Student: A histidine on one of the target's strands is surrounded by side chains from two helices of an 88-residue minibinder. The target is biotin--[biotin carboxyl-carrier protein] ligase from Butyrivibrio.

Its sequence is: MNQESIAEKIHTKWAGQNLIYKEKTGSTNDDARELGVLGAPSGTLVVADLQTKGRGSRGRSWETPQTDNIAMSLLIRPDAPPERISMLTLIMGLSIAEGIEDALVSARDAQLSRSTEVNIPGQIITECKYFPQIKWPNDIVIAGKKICGILTELHMNDDNTIRDVVIGVGINVNMTEFPEEIKDIAGSILTTTGVELAREDVIAFCMKRFEENYEKYSVNYDLTLLHEQYEVRLINRHKIVKVLDPKGEYEAVAHGINSLGALIVSNEDGEEYEINAGEVSVRGLYGYA

The binder starts as: SQFDNIYFTEEEIRELLEEIQALIERLIEAKDSGRLAEVGESVDFDEVIELLKALKKNSKGDLRREAIYQLAMMYYLKKRYEEAKAAQ

This is the structural model for those sequences.
């Protein structure tokens, strides 16, 4: 993967069109934030083969970058009010879920074209392990395993207007080895679907979906036009969740999201609550999701 | 409630919860397809809720947990039904 191989796959109008590729960096979110200070346009995408974090280095050579995963950050300059920015995490989550599905469908279709010429068994054709789901608010899940996390950072001007928003995305694409501590909750597209994808294709399909979904969001700066698309992928929908409130954990049934992306939960007394991302976490009754 | 003095065996509780779960699934499908006002009109939500309260009171373990889940779902669906009827 390099600057040219990514750029030639991206066919959007703006999302990902100002591409900055780095073989290695500290954090793509920090790089994008600095580019935001320098006036980089909305749709600037920083992609790195390796992000260096203090933890997680497991004897890998500094001369051998990690090539199994995507680390990227998208810079956006929204006109939305600040209270509507938290929804961008949900929009990116939807876009990643849809983009991964598009990449899997594209790989299946290419395999089908070759199989009619070569008489390859159609086993991959009929298996569908690739309906990527969303664990509210910022995790992408395939087959019960987290394959993607999202971190959104809002940056304000001195006059309290929005300067920019940076949306960081980490996707486990072809990674096969996971630390024992997270082995039960973490996976990759490869380990969950059996399909090896080119990282450039995943990036390109995700940018296309994000551009489309951002346009829908920007009509009203809410999730009204995306609500159905999101809820069909919501792994929490009509499930018992444990709400991890610092004032006391409790169980409730999650039903969906409101038009602003808050999780709607209810209890056995018929009381309904709307939970904002970042104030509390939720998890499944018996585990991660 | 009309259920307060009724004895329920564990098997009866399980069968009733299975029937109510099937109702919940039909109501969810109706809500998702925009037919909740139509489908819900034949449902006595309050009667099902009162039955579930009695099943919860007379059960333990996994059966009680299921009754709690179904209560949350029925209250939610009742409110969505009332909203769907009001929008007609």
């Amino acid at each position: 993967m390099n600057q040219e191989s990514i750029a030639e796959k991206i066919h959007t109008k703006w999302a990902g069109q100002n591409l900055i590729y780095k073989e290695k960096t500290g954090s793509t979110n920090d790089d994008a934030r600095e580019l935001g200070v320098l006036g980089a346009p909305s749709g600037t995408l920083v992609v790195a083969d390796l992000q260096t974090k203090g933890r997680g280095s497991r004897g890998r050579s500094w001369e051998t970058p990690q090539t199994d995963n995507i680390a990227m950050s998208l810079l956006i300059r929204p006109d939305a009010p600040p209270e509507r920015i938290s929804m961008l995490t949900l929009i990116m989550g939807l876009s990643i879920a849809e983009g991964i599905e598009d990449a899997l469908v594209s790989a299946r279709d290419a395999q089908l074209s070759r199989s009619t010429e070569v008489n390859i068994p159609g086993q991959i054709i009929t298996e569908c392990k690739y309906f990527p789901q969303i664990k509210w608010p910022n995790d992408i899940v395939i087959a019960g395993k987290k394959i993607c996390g999202i971190l959104t950072e809002l940056h304000m001007n001195d006059d309290n207007t929005i300067r920019d928003v940076v949306i960081g995305v980490g996707i486990n694409v072809n990674m096969t080895e996971f630390p024992e501590e997270i082995k039960d909750i973490a996976g990759s597209i490869l380990t969950t679907t059996g399909v090896e994808l080119a990282r450039e294709d995943v990036i390109a399909f995700c940018m296309k979906r994000f551009e489309e979904n951002y346009e829908k969001y920007s009509v009203n700066y809410d999730l009204t036009l995306l609500h159905e698309q999101y809820e069909v992928r919501l792994i929490n929908r009509h499930k018992i969740v444990k709400v991890l409130d610092p004032k006391g954990e409790y169980e409730a049934v999650a039903h969906g999201i409101n038009s602003l992306g808050a999780l709607i939960v209810s209890n056995e007394d018929g009381e309904e609550y709307e939970i904002n991302a970042g104030e509390v976490s939720v998890r499944g009754l018996y585990g991660y999701a | 409630s009309q259920f307060d003095n009724i004895y329920f065996t564990e098997e009866e509780i399980r069968e009733l919860l299975e029937e109510i779960q099937a109702l919940i699934e039909r109501l969810i499908e109706a809500k998702d397809s925009g037919r909740l006002a139509e489908v819900g009109e034949s449902v006595d939500f309050d009667e099902v809720i009162e039955l579930l309260k009695a099943l919860k009171k007379n059960s333990k373990g996994d059966l009680r947990r299921e009754a709690i889940y179904q209560l949350a779902m029925m209250y939610y669906l009742k409110k969505r039904y009332e909203e769907a009827k009001a929008a007609q």

How do they fit together?

Tutor: Everything we say about structures and binding outcomes comes from computation rather than measurement. Your histidine is H238. With H255, I240 and V253, it offers rings and nonpolar surface, while the target's R237, E251, E268, D269 and E272 supply charges. The binder covers this site mainly with helix 4, assisted by helices 1 and 3. Each step makes substitutions in the current lead, the best binder so far, and is judged against it.

Student: What does E19I in helix 1 do?

Tutor: Predicted binding stays about the same. Neither glutamate nor the nonpolar isoleucine keeps a lasting contact with the target, and the starting design remains the current lead.

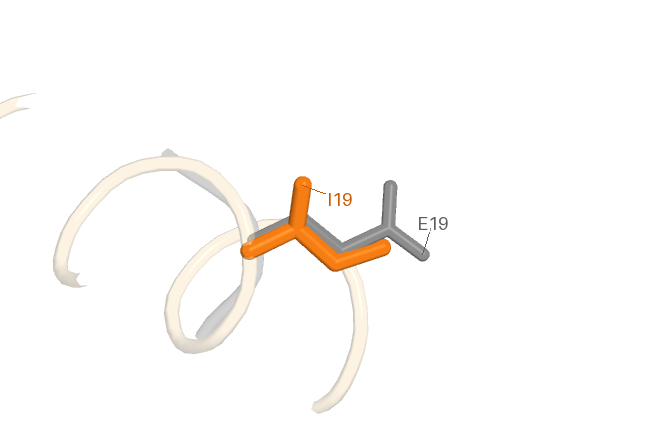
E19I is shown with the old side chain gray and the new one orange; target residues, blue in close-ups, are too distant to appear. Each close-up shows one of several predicted models, with close polar atoms joined by dashes; some don't hold up in repeat predictions, and the text doesn't count them.

Student: And R65Q, in helix 4?

Tutor: The modelled interaction gets much weaker. Arginine forms a salt bridge with the target's E251 and rests against L285, whereas the shorter, neutral glutamine only grazes E251. Charge and reach probably both matter, so R65 stays.

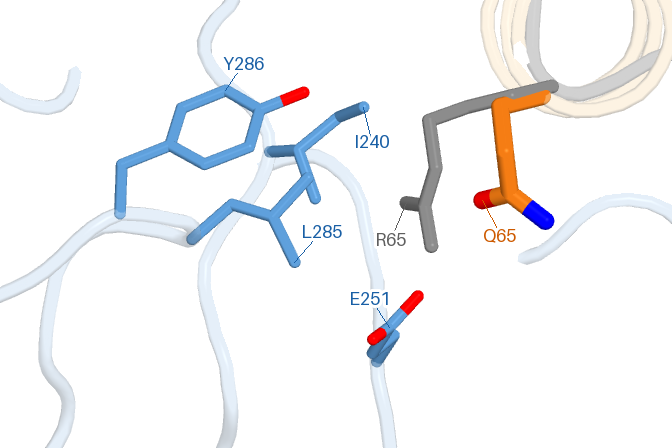
R65Q is shown with target residues I240, E251, L285 and Y286.

Student: How does Y75W, on the same helix, fare?

Tutor: It is predicted to boost binding and joins the current lead. Tyrosine lies along the target's E268, D269 and G270. Tryptophan still covers D269 and G270 and makes a hydrogen bond to the E268 backbone. Its broad ring, carrying an NH donor, seems well suited to this stretch.

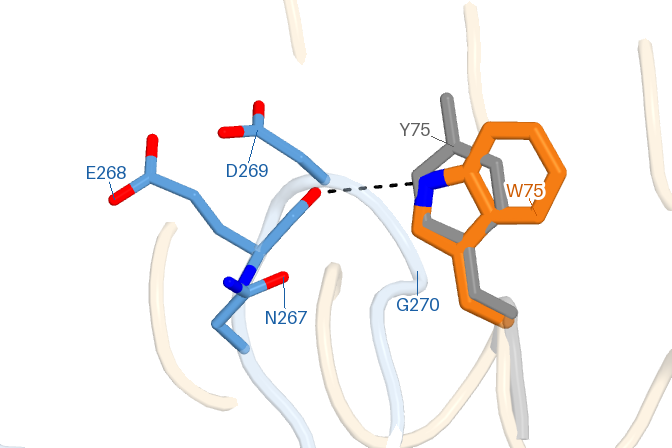
Y75W appears beside target residues N267, E268, D269 and G270.

Student: What about K31L in helix 1 together with W75H?

Tutor: This step weakens the modelled interaction and is dropped. Leucine removes a positive charge near the target's R237, in principle a relief, but makes no stable contact. Histidine keeps tryptophan's backbone hydrogen bond and packing partners. Its smaller ring may bury less surface, though the two effects cannot be separated.

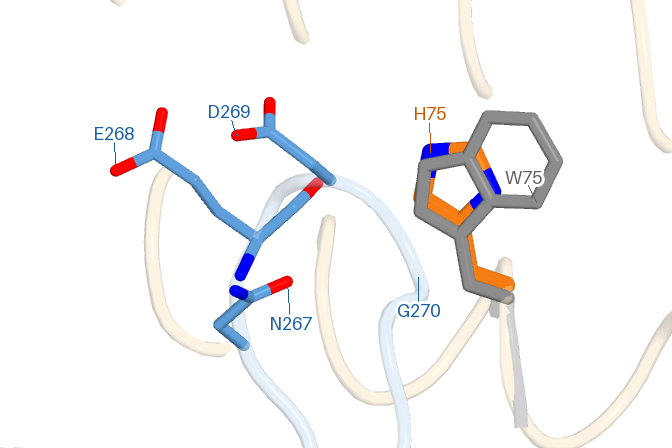
W75H appears beside target residues N267, E268, D269 and G270.

Student: What happens with L71N in helix 4?

Tutor: Predicted binding falls sharply. Leucine leans on the target's E268, which asparagine hardly reaches. Glutamate has a hydrocarbon stem beneath its charged tip, and a nonpolar neighbour probably covers that better. L71 is retained.

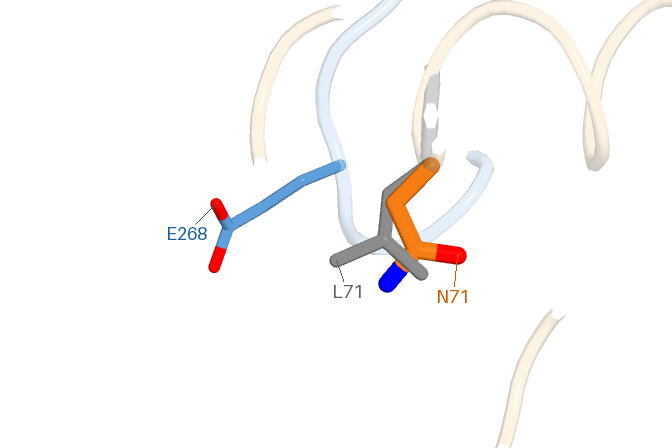
L71N is drawn with the target's E268.

Student: Suppose helix 4 takes both Y69F and M73T.

Tutor: The pair is predicted to diminish binding greatly, so neither is kept. Phenylalanine touches the target's H238, I240 and V253, but lacks the hydroxyl that bonds to the H238 backbone. Methionine spans H238 and H255, while threonine reaches only H255. Elsewhere, the binder's K79 trades a hydrogen bond to the G270 backbone for a salt bridge with E272, and its A72 gains a backbone hydrogen bond to S266. Either substitution could be responsible.

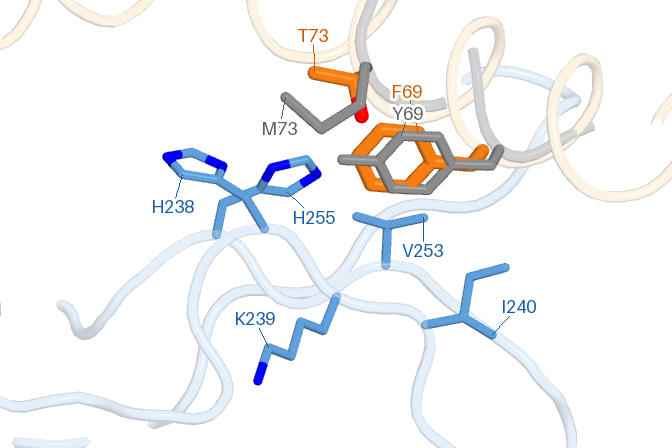
Y69F and M73T are shown with target residues H238, K239, I240, V253 and H255.

Student: And M73Q alone?

Tutor: The modelled interaction becomes far weaker. Glutamine hydrogen-bonds to both target histidines and touches V253, and the binder's A72 again bonds to S266. Those bonds apparently cannot replace methionine's packing against the rings, perhaps because burying an amide means stripping away its water. M73 stays.

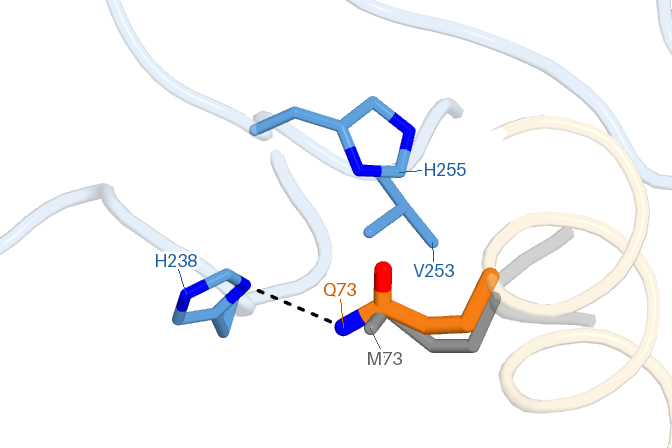
M73Q is drawn among target residues H238, V253 and H255.

Student: What comes of K56S in helix 3 with Y76W in helix 4?

Tutor: Predicted binding is essentially unchanged, and the current lead stands. Serine gives up lysine's salt bridge to the target's E268. The binder's Y76 touches only H255 in the current lead, whereas tryptophan reaches H238 as well. A loss and a gain may be cancelling.

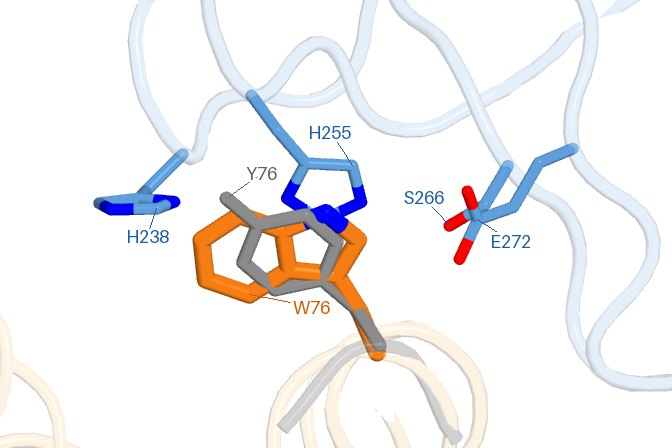
Y76W is shown with target residues H238, H255, S266 and E272.

Student: What does Y76R do at that position?

Tutor: It is predicted to diminish binding severely and is discarded. Tyrosine rests against the target's H255, but arginine cannot be placed reliably, so its contacts offer no explanation. A preference for an aromatic ring is only an inference.

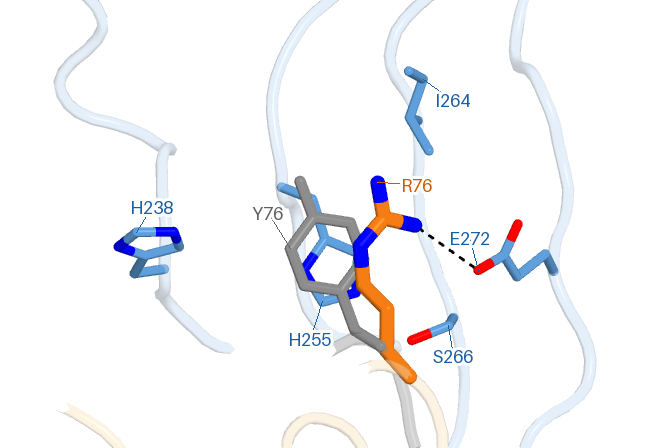
Y76R is shown with target residues H238, H255, I264, S266 and E272.

Student: How about I68L in helix 4?

Tutor: The modelled interaction gets weaker, so I68 remains. Both isomers sit against the target's E268, but with leucine the binder's K56 loses its salt bridge to that glutamate. Moving the side chain's branch point may disturb how E268 is held.

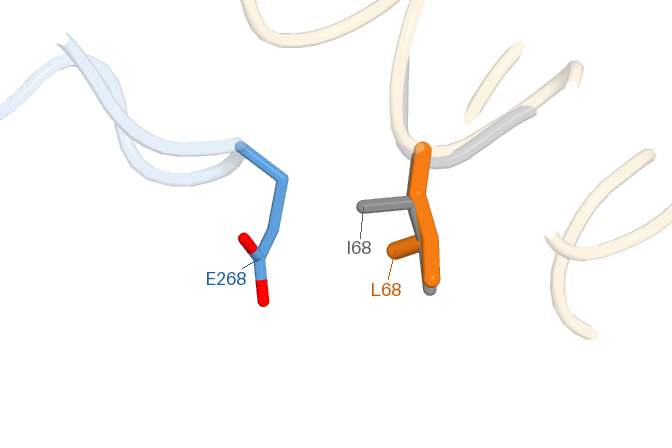
I68L appears next to the target's E268.

Student: And F3Y, in the loop near the binder's N-terminus?

Tutor: Computed binding holds level. Neither ring engages the target consistently, so the added hydroxyl has no evident partner there. F3 is kept.

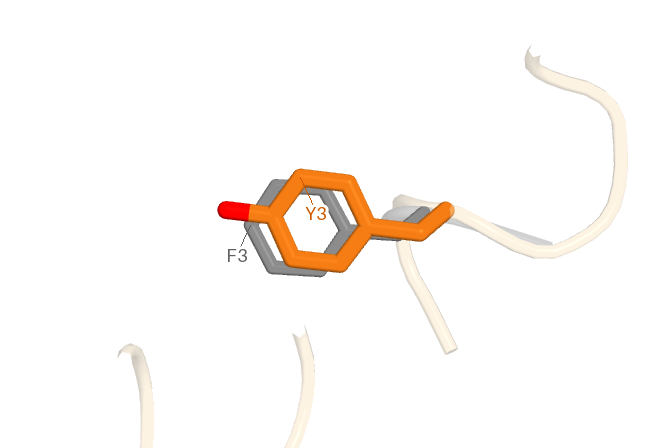
F3Y is shown with no target residue near enough to draw.

Student: What is the result of L71H?

Tutor: A much weaker modelled interaction, so leucine stays. Histidine hydrogen-bonds to the target's E268 backbone and touches D269, but leucine's packing against E268 is gone. The binder also loses the K56 salt bridge, A72's contact with N267 and M73's with H255. As with asparagine, a polar replacement seems to fit poorly.

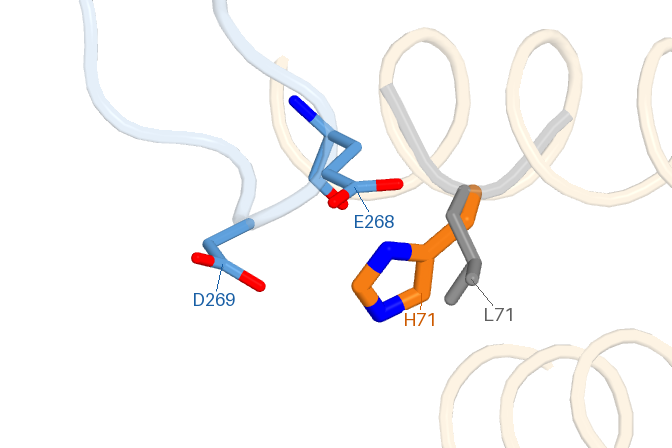
L71H is drawn with target residues E268 and D269.

Student: How does a step combining Y69W and K79R in helix 4 turn out?

Tutor: It is predicted to diminish binding and is set aside. Tryptophan preserves tyrosine's contacts with the target's H238 backbone, I240 and V253. Arginine keeps the G270 backbone bond and adds packing and a salt bridge with E272. The binder's A72 gains its bond to S266, while its R65 slips off L285. Extra bulk may shift the helix, but neither substitution can be singled out.

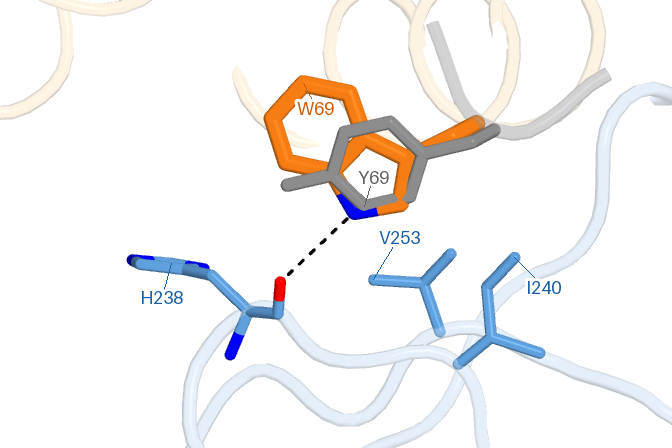
Y69W appears with target residues H238, I240 and V253.

Student: What about D32E in helix 1?

Tutor: The modelled interaction weakens, and D32 stays. Both acids form a salt bridge with the target's R237, so the contacts do not account for the difference. The longer, more flexible glutamate might cost more to hold in place.

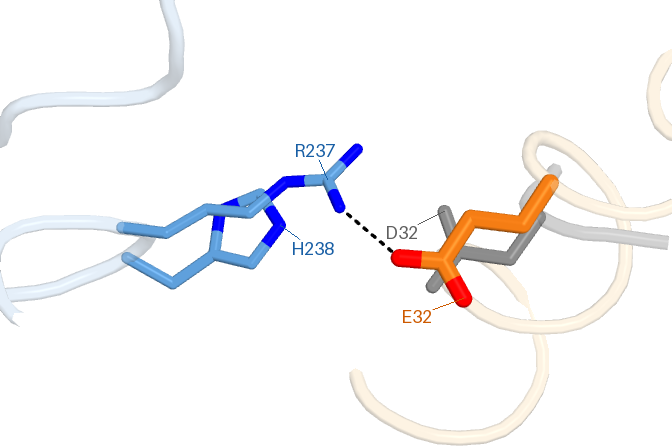
D32E is drawn beside target residues R237 and H238.

Student: And L16N in helix 1 combined with Y76W?

Tutor: Together they are predicted to boost binding, and both enter the current lead. Position 16 has no persistent target contact as leucine or asparagine. Tryptophan extends tyrosine's coverage from the target's H255 to both histidines, and the binder's Y69 now also presses against H238. That makes W76 the likelier contributor, with K56S perhaps masking it earlier, but no step tests it alone.

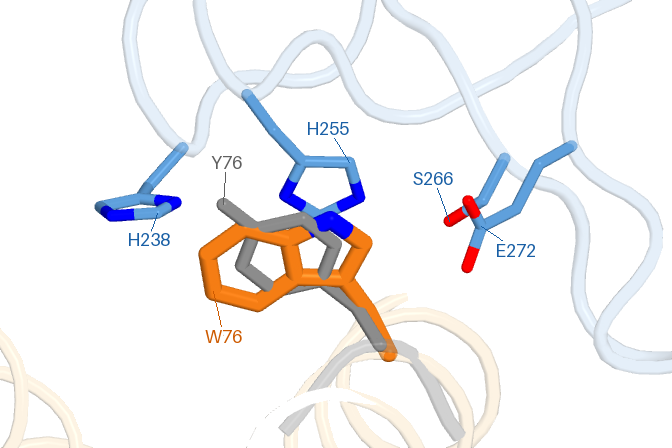
Y76W is drawn among target residues H238, H255, S266 and E272.

Student: Which design comes out best overall?

Tutor: The one carrying L16N, Y75W and Y76W. Its modelled interaction is far stronger than the starting design's, and its interface is predicted with confidence.

Its sequence is: SQFDNIYFTEEEIRENLEEIQALIERLIEAKDSGRLAEVGESVDFDEVIELLKALKKNSKGDLRREAIYQLAMMWWLKKRYEEAKAAQ

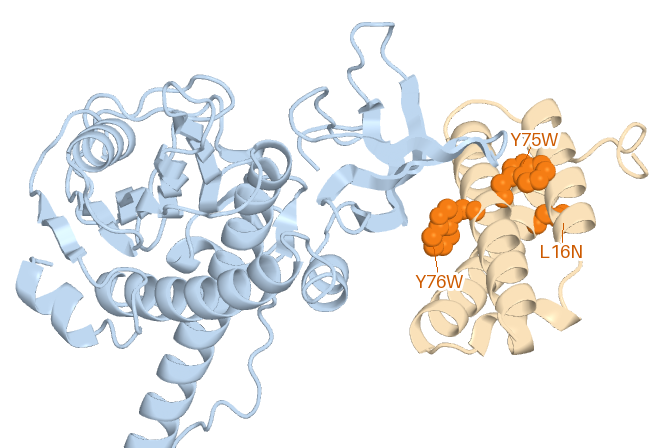
The final complex shows the target in pale blue and the binder in pale orange, with side chains that differ from the start as orange spheres.

Student: So what does this target want from a binder?

Tutor: The predictions favor a helix rich in aromatic and nonpolar side chains. On the binder, that means tryptophan at 75 for the target's E268 to G270 stretch, methionine at 73 and a large aromatic at 76 over H238 and H255, and isoleucine at 68 and leucine at 71 against E268. Tyrosine at 69 appears to suit the H238 backbone, I240 and V253, although it changes only in paired steps.

Around that core, the favored design pairs binder R65 with target E251, D32 with R237, K56 with E268 and R80 with E272, the first two having the clearest support. The predictions argue against polar replacements at 71 and 73, even ones that add hydrogen bonds, and against arginine at 76 or glutamine at 65. Shape seems to count as well, since even the conservative I68L and D32E weaken the modelled interaction.